Recognition of a Bradyrhizobium DUF6894 protein by an antibody Fv

The starting design is an antibody Fv that sits across a largely loop-built face of its target, a DUF6894 family protein from Bradyrhizobium.

Target sequence: MTRYYFDLIGEVPARDFLGHECSSEMEAREHASFIAHRIGNEHPHFVKPGNQIAVREEGGDAFYQAPIALTSRSGHH

Starting design: VH: EVKLVESGGGLVQPGGSLSLSCAASGFTFSNFVMTWVRQPPGKALEWLALINNKLMGETTEYSASVKGRFTISRDNSQSILYLQMNALRAEDSATYYCTRDDGDSYVDGYWGQGTTLTVSS VL: DIQMTQSPASLSVSVGETVTITCRATKNIGNDLAWYQQKQGRSPQLLVYAASNLADGVPSRFSGSGSGTQFSLRINSLQSEDFGNYYCQHVRNAPLTFGGGTKLEIK

Predicted starting complex, target first:
């Protein structure tokens, strides 16, 4: 398990100071997408190209970005 | 103009409780990470706690020195930051500062003037 | 937790001299480091963010450098208004620890 951090980037930037334990980078990317879609669904006006969730390890630079987006067909599944 | 005004400091006996407030103005409060920092007389700055912005779910973090005794919270409708302090000890005596994270740089860009807590018998 | 070791604890120097203050982090923090100035009886004020960027209104005689675990604040041509306390802080993840501070005094 490795702790990953999921920072909000864009017009309302905020760092994730808590982090989330993931068993792999793939799980961290999936978690970033989950956060990005949750924010997009709850706050549609933040669905814009520059608003993203950036993923990093505690000791590393960001290695993945998930754009804030509406969940594709989320209302049906 | 960004403005942060702390209040609620005073004299408290050991074991007592006190709630601090920080009135914020001049910015969209719910968009920002807010923190509490303290400084005992003649000593270094000590980070205590933060509460994230509304989009990040208002998650909280605490220093080990206050975890379990202090609670940070926010009222976004009134633009007020709070610090509830329980089980107070002599070492909690300090000036307490409310800070706003500078969103572009992720650092404490704006500080209040501070409110002073003294814990003594 | 990431600890910050700041040195020196104090300096006694004359106006016009050049000063360097250092901070070392126990883990890689990239450039997630800030420097603050605190004058007697006042709240801290941000000097440097992201290790090397000057905050608005900070004179160009101040400069920050470093990345990873080693960082420096340099003050060229020290002015009388520069005396006071200086602190570094990392902003990587909680806890957002400060260095122990550096007291800069007039010789």
């Amino acid at each position: 398990m490795t702790r990953y951090y999921f920072d909000l980037i864009g017009e309302v930037p905020a760092r994730d100071f808590l982090g989330h334990e993931c068993s792999s980078e793939m799980e961290a990317r999936e978690h970033a997408s989950f956060i990005a879609h949750r924010i997009g669904n709850e706050h549609p006006h933040f669905v814009k190209p520059g608003n993203q969730i950036a993923v990093r390890e505690e000791g590393g630079d960001a290695f993945y970005q998930a754009p804030i987006a509406l969940t594709s067909r989320s209302g049906h599944h | 103009e960004v403005k942060l005004v702390e209040s609620g400091g005073g004299l408290v006996q050991p074991g007592g409780s006190l709630s601090l407030s920080c009135a914020a103005s001049g910015f969209t409060f719910s968009n920002f990470v807010m923190t509490w920092v303290r400084q005992p007389p003649g000593k270094a700055l000590e980070w205590l706690a933060l509460i994230n912005n509304k989009l990040m779910g208002e998650t909280t973090e605490y220093s080990a020195s206050v975890k379990g005794r202090f609670t940070i919270s926010r009222d976004n409708s009134q633009s007020i930051l709070y610090l509830q302090m329980n089980a107070l000890r002599a070492e909690d005596s300090a000036t307490y500062y409310c800070t706003r994270d500078d969103g572009d740089s992720y650092v404490d860009g704006y500080w209040g003037q501070g409110t002073t807590l003294t814990v003594s018998s | 937790d990431i600890q910050m070791t700041q040195s020196p604890a104090s300096l006694s120097v004359s106006v016009g001299e050049t000063v360097t203050i250092t901070c070392r982090a126990t883990k890689n923090i990239g450039n997630d480091l800030a420097w603050y100035q605190q004058k007697q009886g006042r709240s801290p004020q941000l000097l440097v963010y992201a290790a090397s960027n000057l905050a608005d209104g900070v004179p160009s005689r101040f400069s920050g450098s470093g990345s990873g675990t080693q960082f420096s604040l340099r003050i060229n041509s020290l002015q009388s208004e520069d005396f006071g306390n200086y602190y570094c802080q990392h902003v990587r993840n909680a806890p957002l620890t400060f260095g122990g501070g550096t007291k800069l005094e007039i010789k």

All structures and outcomes here are computed predictions, and none has been confirmed by experiment. Binder residues are marked HC (heavy chain) or LC (light chain) and numbered sequentially along each chain, not by an antibody scheme. Unmarked residues belong to the target.

HC Leu55 lies against a patch formed by the target's Leu8, Val12, His43 and Phe46, with HC Met56 alongside. Phe17 is surrounded by HC Val33, HC Leu50, HC Glu61 and LC Leu96. The light chain makes salt bridges from LC Asp32 to Arg15 and from LC Lys27 to Glu58, while LC Arg92 hydrogen bonds to the target despite the nearby like charges of Arg15 and Arg56.

1. The first mutant has serine in place of LC Asn28 and proline in place of LC Asp32, both in CDR-L1. The asparagine hydrogen bonds to the Gly59 backbone, and the aspartate pairs with Arg15. The mutant ranks lower than the starting design. Serine only grazes Gly59, proline has no lasting contact, and the LC Lys27 salt bridge also disappears. Lost polar contacts are the likely cause, though the two mutations cannot be separated.

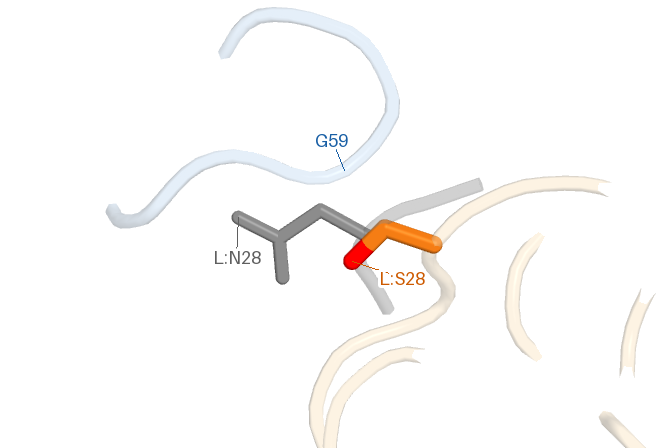
Serine (orange) in place of LC Asn28 (gray), with the target's Gly59 in blue. Only one of the repeated predictions is pictured each time, with dashes for its possible hydrogen bonds; the description keeps to bonds found in a majority of the models.

2. Phenylalanine goes in place of HC Met56, a CDR-H2 residue resting on Leu8 and Asp16. The modelled interaction gets much weaker. The ring keeps both partners and adds Ala14, so the contacts alone do not explain the drop. Possibly this space suits a flexible chain better than a rigid ring.

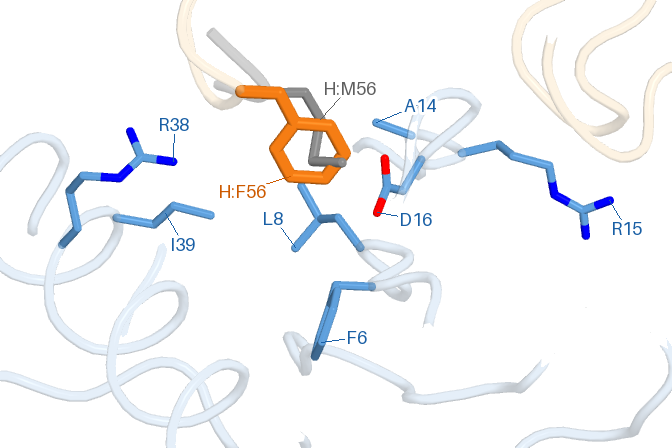
Phenylalanine in place of HC Met56, among target residues including Leu8, Ala14 and Asp16.

3. In CDR-H3, tyrosine is put in place of HC Ser105, which has no consistent contact with the target. The ranking is essentially unchanged, and the starting design remains the running best. Tyrosine finds no partner either, which probably explains the indifference.

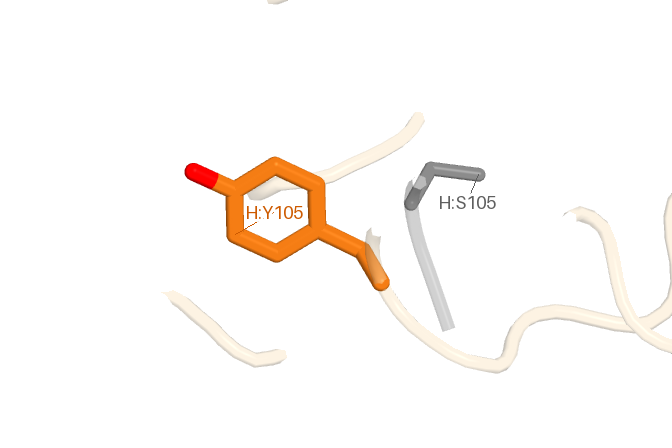
Tyrosine in place of HC Ser105, with no target residue near enough to draw.

4. This mutant combines phenylalanine in place of HC Asn31, which touches Val12 from CDR-H1, with tyrosine in place of HC Leu55, which covers the Leu8 patch from CDR-H2. It ranks far lower. The pose shifts: phenylalanine takes over the patch, while tyrosine lies against Arg38 and Ile39 and hydrogen bonds to Glu42 and His43. HC Asn52 trades its bond to the Arg15 backbone for one to Asp16, and the LC Lys27 salt bridge breaks. The new contacts apparently fail to repay the disturbance.

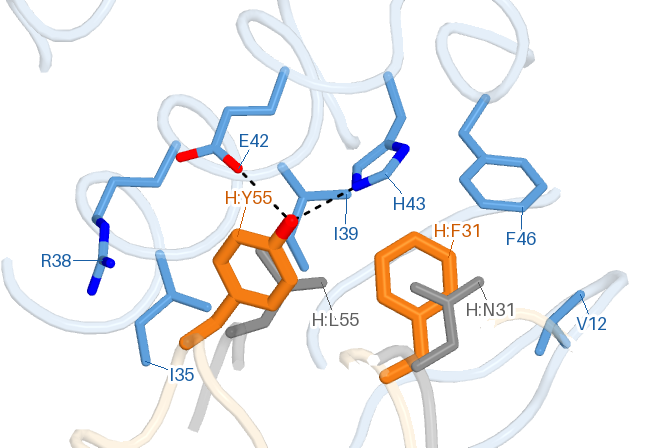
Tyrosine in place of HC Leu55 and phenylalanine in place of HC Asn31 near Val12, Ile39, Glu42 and His43, with the old binder laid onto the new pose.

5. Leucine in place of HC Asn53 is paired with serine in place of HC Gly103. The CDR-H2 asparagine skims Val12, Pro13 and Ala14, and the CDR-H3 glycine has no regular partner. The mutant ranks about level with the running best and is not kept. Leucine and HC Met56 now rest on Ala14, and serine brushes Pro13, contacts that seem too peripheral to matter.

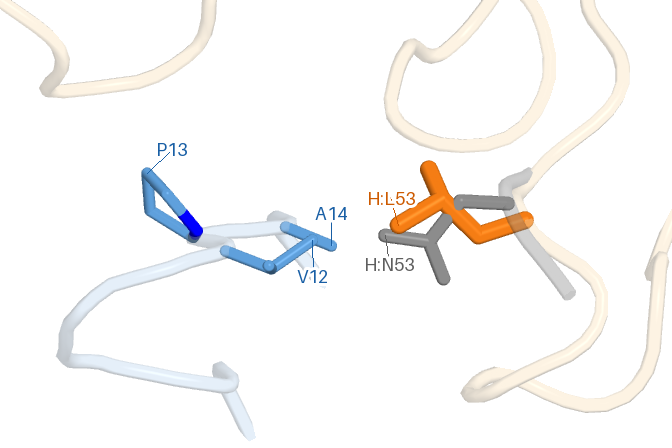
Leucine in place of HC Asn53, beside Val12, Pro13 and Ala14.

6. Valine goes in place of LC Gly30, a CDR-L1 residue without a lasting target contact. The modelled interaction gets stronger, and this mutant becomes the running best. Valine settles against Gly60, while Glu58 gains packing from LC Arg92 and a hydrogen bond from LC Asn93. A target glycine leaves its backbone exposed, and a compact nonpolar side chain plausibly covers it and steadies the neighbouring contacts.

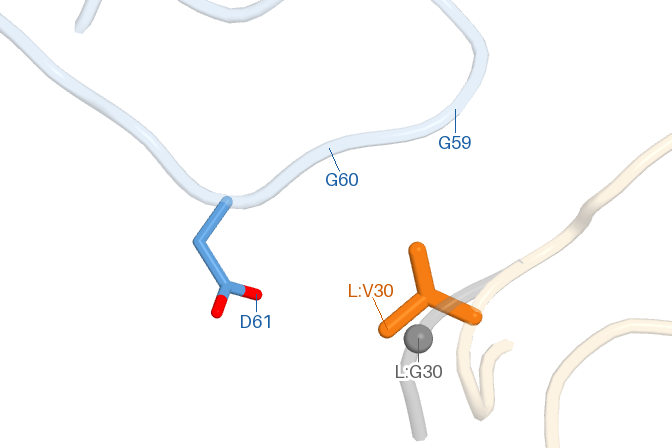
Valine in place of LC Gly30, with Gly59, Gly60 and Asp61.

7. With LC Val30 carried forward, tryptophan goes in place of HC Leu55 on the Leu8 patch, and isoleucine in place of LC Lys27, the salt-bridge partner of Glu58. The result ranks far below the running best. Tryptophan touches the same residues as leucine, but HC Met56 loses Leu8. Isoleucine meets Glu58 without a charge, and LC Asn28 lets go of Gly59. Crowding, the lost ion pair or both may be responsible.

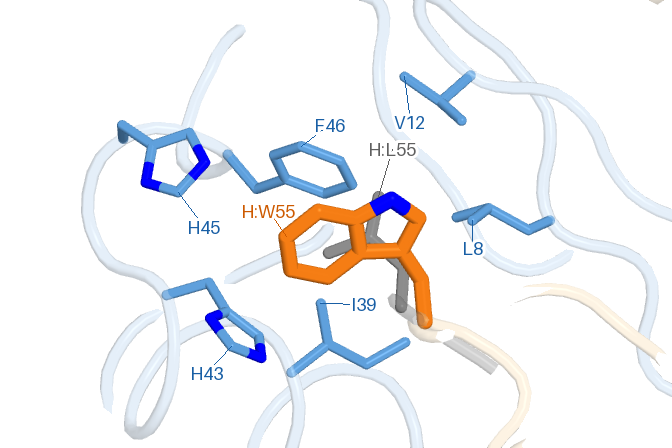
Tryptophan in place of HC Leu55, with target residues including Leu8, Val12, His43 and Phe46.

8. The mutation is aspartate in place of HC Asn52, which hydrogen bonds from CDR-H2 to the Arg15 backbone. A much weaker modelled interaction follows. Aspartate loses the bond and only brushes Ala14, and HC Met56 leaves Asp16. The two side chains are nearly the same shape, but the amide can donate a hydrogen bond and the carboxylate cannot. That difference, perhaps with repulsion from Asp16, is the likely cause.

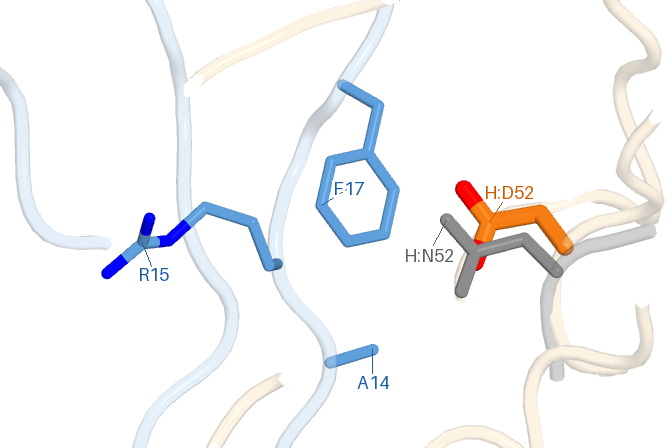
Aspartate in place of HC Asn52, with Ala14, Arg15 and Phe17.

9. Arginine is tried in place of HC Asn53, which lightly touches the loop from Val12 to Ala14. This mutant ranks much lower. Arginine bonds to the Pro13 backbone and lies on Ala14, but HC Asn31 and HC Leu55 lose Val12, and HC Met56 loses Leu8. Since leucine is tolerated here in mutant 5, the longer, charged side chain may be making its contacts at the expense of nearby hydrophobic packing.

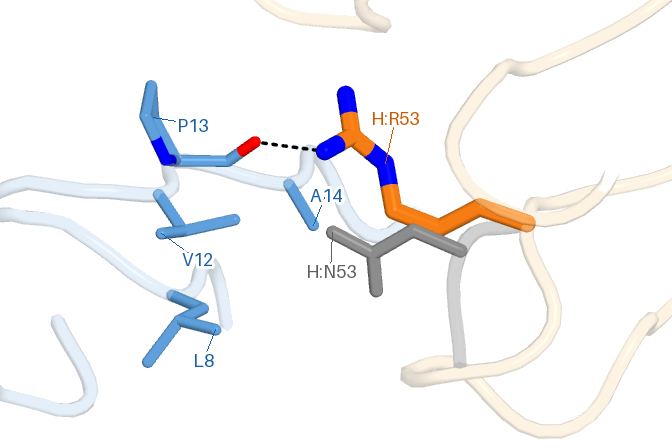
Arginine in place of HC Asn53, with Leu8, Val12, Pro13 and Ala14.

10. Leucine stands in place of LC Asp32, the partner of Arg15. The modelled interaction gets far weaker. Leucine makes no stable contact, LC Val30 comes off Gly60, and HC Tyr106 loses a contact with Ala14. As a lone mutation, this is the clearest sign that Arg15 favors an opposite charge here, which may also hold CDR-L1 in position.

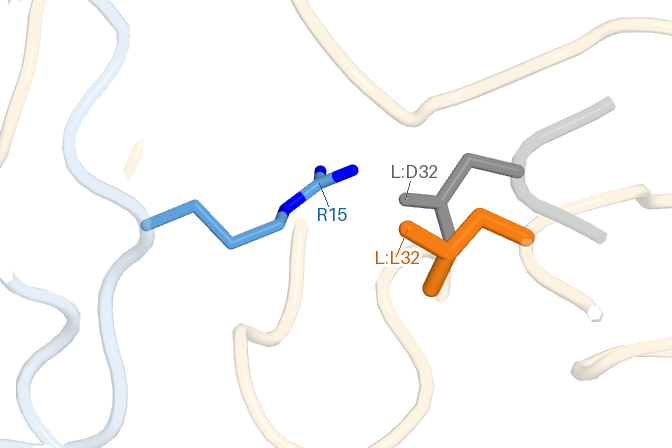
Leucine in place of LC Asp32, with Arg15.

11. Tyrosine in place of LC Lys27 accompanies glutamate in place of LC Asp32. The old residues form salt bridges with Glu58 and Arg15, respectively. Together the mutations rank far lower. Glutamate preserves its bridge, whereas tyrosine merely leans on Glu58, and hydrogen bonds from LC Val91 to Arg15 and from LC Arg92 to Glu58 vanish. Keeping the acid is evidently not enough: its extra length or the missing lysine could be at fault.

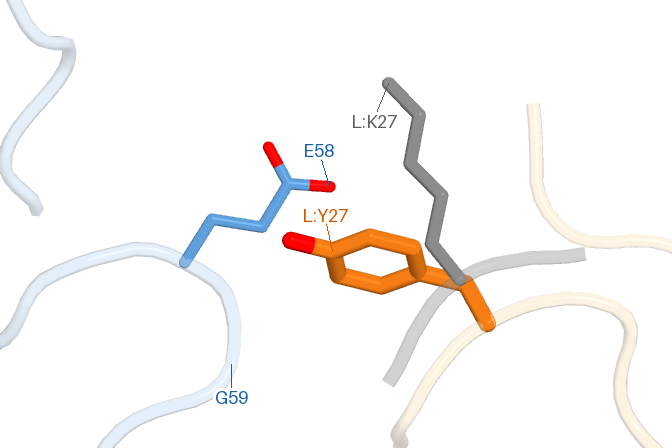
Tyrosine in place of LC Lys27, with Glu58 and Gly59.

12. Arginine goes in place of HC Leu55, which contacts Leu8, Val12, His43 and Phe46. The modelled interaction gets weaker. Arginine retains all but Val12. Its aliphatic stem can probably imitate leucine in part, but its charged tip is a poor match for a mostly nonpolar patch.

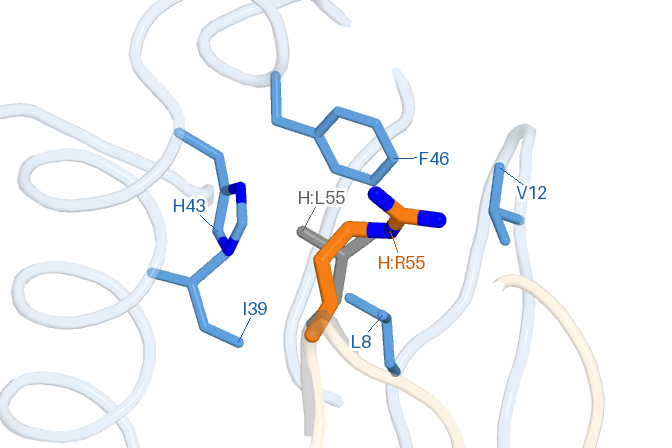
Arginine in place of HC Leu55, with Leu8, Val12, Ile39, His43 and Phe46.

13. Tryptophan in place of HC Leu55, on the same patch, now comes with tyrosine in place of LC Val91, whose backbone bonds to Arg15 from CDR-L3. The pair ranks much lower. Tryptophan gives up Leu8 and reaches His45, while tyrosine keeps the backbone bond. Every mutant with a large ring at HC position 55 has fallen steeply, which suggests a size limit, although each carries a second mutation.

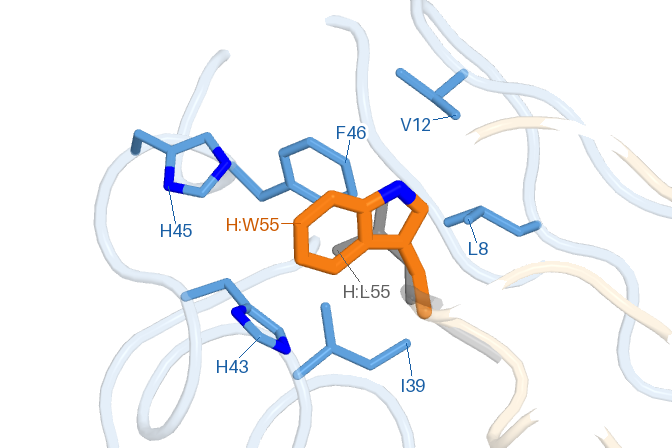
Tryptophan in place of HC Leu55, with target residues including Leu8, His43, His45 and Phe46.

14. This mutant has serine in place of LC Lys27 and tyrosine in place of LC Asp32, the residues paired with Glu58 and Arg15. Its modelled interaction is much weaker. Serine has no lasting contact, tyrosine lies against Arg15, and LC Val30 loses Gly60. Arg15 finds a new salt bridge with HC Asp101, which apparently cannot make up for the light-chain losses.

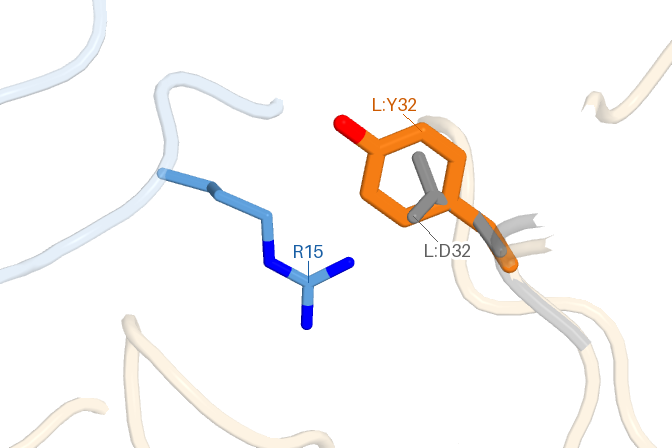
Tyrosine in place of LC Asp32, with Arg15.

15. Methionine is put in place of HC Leu50, a CDR-H2 residue bordering Phe17. The mutant ranks lower. Methionine still touches Phe17, so the contacts offer no explanation. The branched, less flexible leucine may simply fit the ring better.

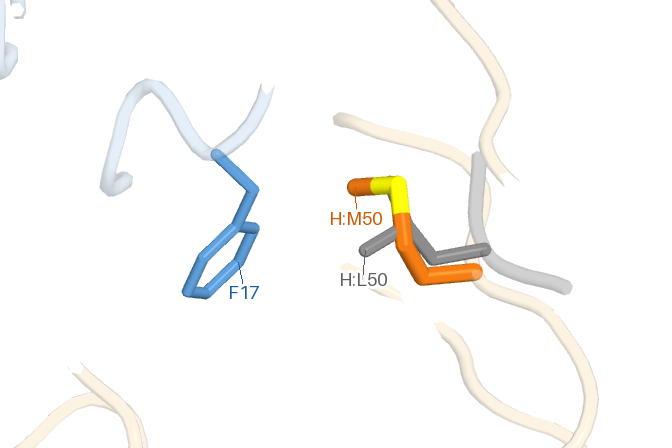
Methionine in place of HC Leu50, with Phe17.

16. Glycine in place of HC Tyr106 is combined with histidine in place of LC Asn93. In the running best, the CDR-H3 tyrosine rests on Ala14 and Arg15, while the CDR-L3 asparagine touches Tyr5 and hydrogen bonds to Glu58. The mutant ranks higher, and both mutations join LC Val30 in the new running best. Histidine keeps those contacts and adds packing against Glu58. Glycine only skims Arg15 and Phe17, but HC Asp104 now meets Pro13 and bonds through its backbone to Arg15, which is no longer close to the like charge of LC Arg92. Removing the tyrosine may let CDR-H3 settle, and histidine may fill its site better, but neither mutation is tested alone.

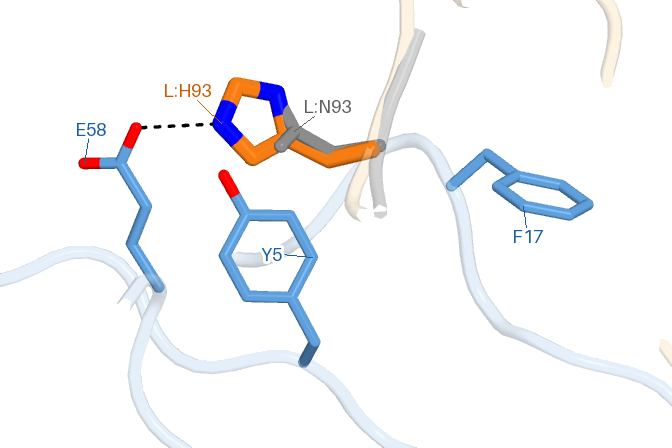
Histidine in place of LC Asn93, with Tyr5, Phe17 and Glu58.

17. Serine goes in place of LC Ala94, a CDR-L3 residue that touches Phe17 and shares a backbone-to-backbone hydrogen bond with it. The ranking hardly moves, and alanine stays. Serine keeps both contacts, presumably because a main-chain bond is equally available to either small residue.

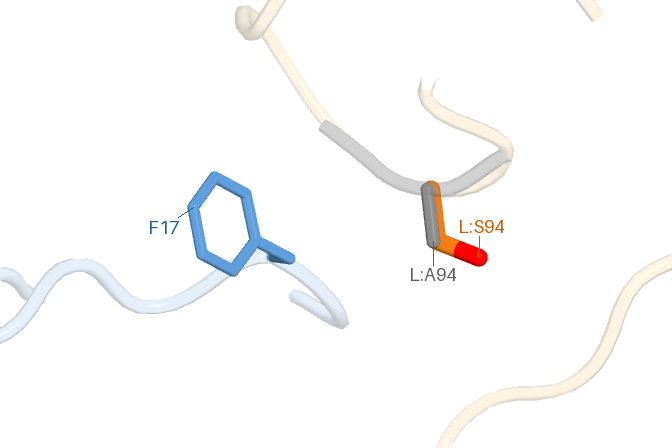
Serine in place of LC Ala94, with Phe17.

18. Arginine is put in place of HC Gly103, which now grazes Pro13, Ala14 and Arg15. The mutant ranks about the same and is not adopted. Arginine just brushes Pro13. HC Asp104 loses its new contacts, LC Val91 loses its bond to Arg15, and LC Arg92 packs against Arg56 and again lies near Arg15. The contacts do not explain why these changes cost so little.

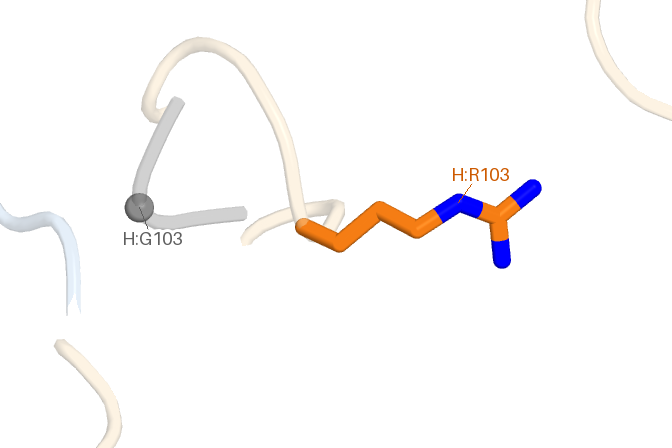
Arginine in place of HC Gly103, with the old binder laid onto the new pose and no target residue near enough to draw.

The best design overall is mutant 16, with valine in place of LC Gly30, histidine in place of LC Asn93 and glycine in place of HC Tyr106. It ranks far higher than the starting design, and its interface is predicted with confidence.

Final design: VH: EVKLVESGGGLVQPGGSLSLSCAASGFTFSNFVMTWVRQPPGKALEWLALINNKLMGETTEYSASVKGRFTISRDNSQSILYLQMNALRAEDSATYYCTRDDGDSGVDGYWGQGTTLTVSS VL: DIQMTQSPASLSVSVGETVTITCRATKNIVNDLAWYQQKQGRSPQLLVYAASNLADGVPSRFSGSGSGTQFSLRINSLQSEDFGNYYCQHVRHAPLTFGGGTKLEIK

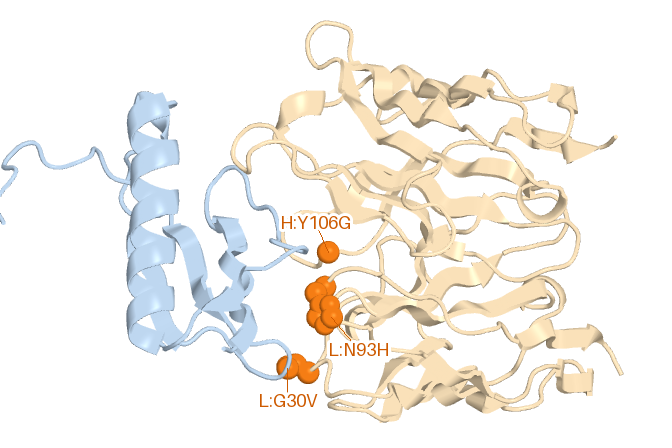
The whole final complex, with the target in pale blue, the binder in pale orange and the side chains that differ from the start as orange spheres.

On the target's nonpolar surfaces, the predictions favor side chains of moderate size: HC Leu55 on the patch of Leu8, Val12, His43 and Phe46, HC Met56 beside it, and HC Leu50 against Phe17. At Arg15 they favor a neutral amide, HC Asn52, for the backbone and a short acid, LC Asp32, for the charge. LC Lys27 opposite Glu58 also seems worth keeping, though it is never mutated alone.

The predicted gains come from a small hydrophobic residue at LC position 30, against Gly59 and Gly60, and from glycine at HC position 106 together with histidine at LC position 93. HC positions 103 and 105 and LC position 94 tolerate the mutations tried without benefit. The predictions argue against removing the light-chain salt bridges, adding the tested charges at HC positions 52, 53 and 55, and placing an aromatic ring at HC position 56 or, less certainly, 55. Added bulk is best avoided where it displaces packing that is already in place.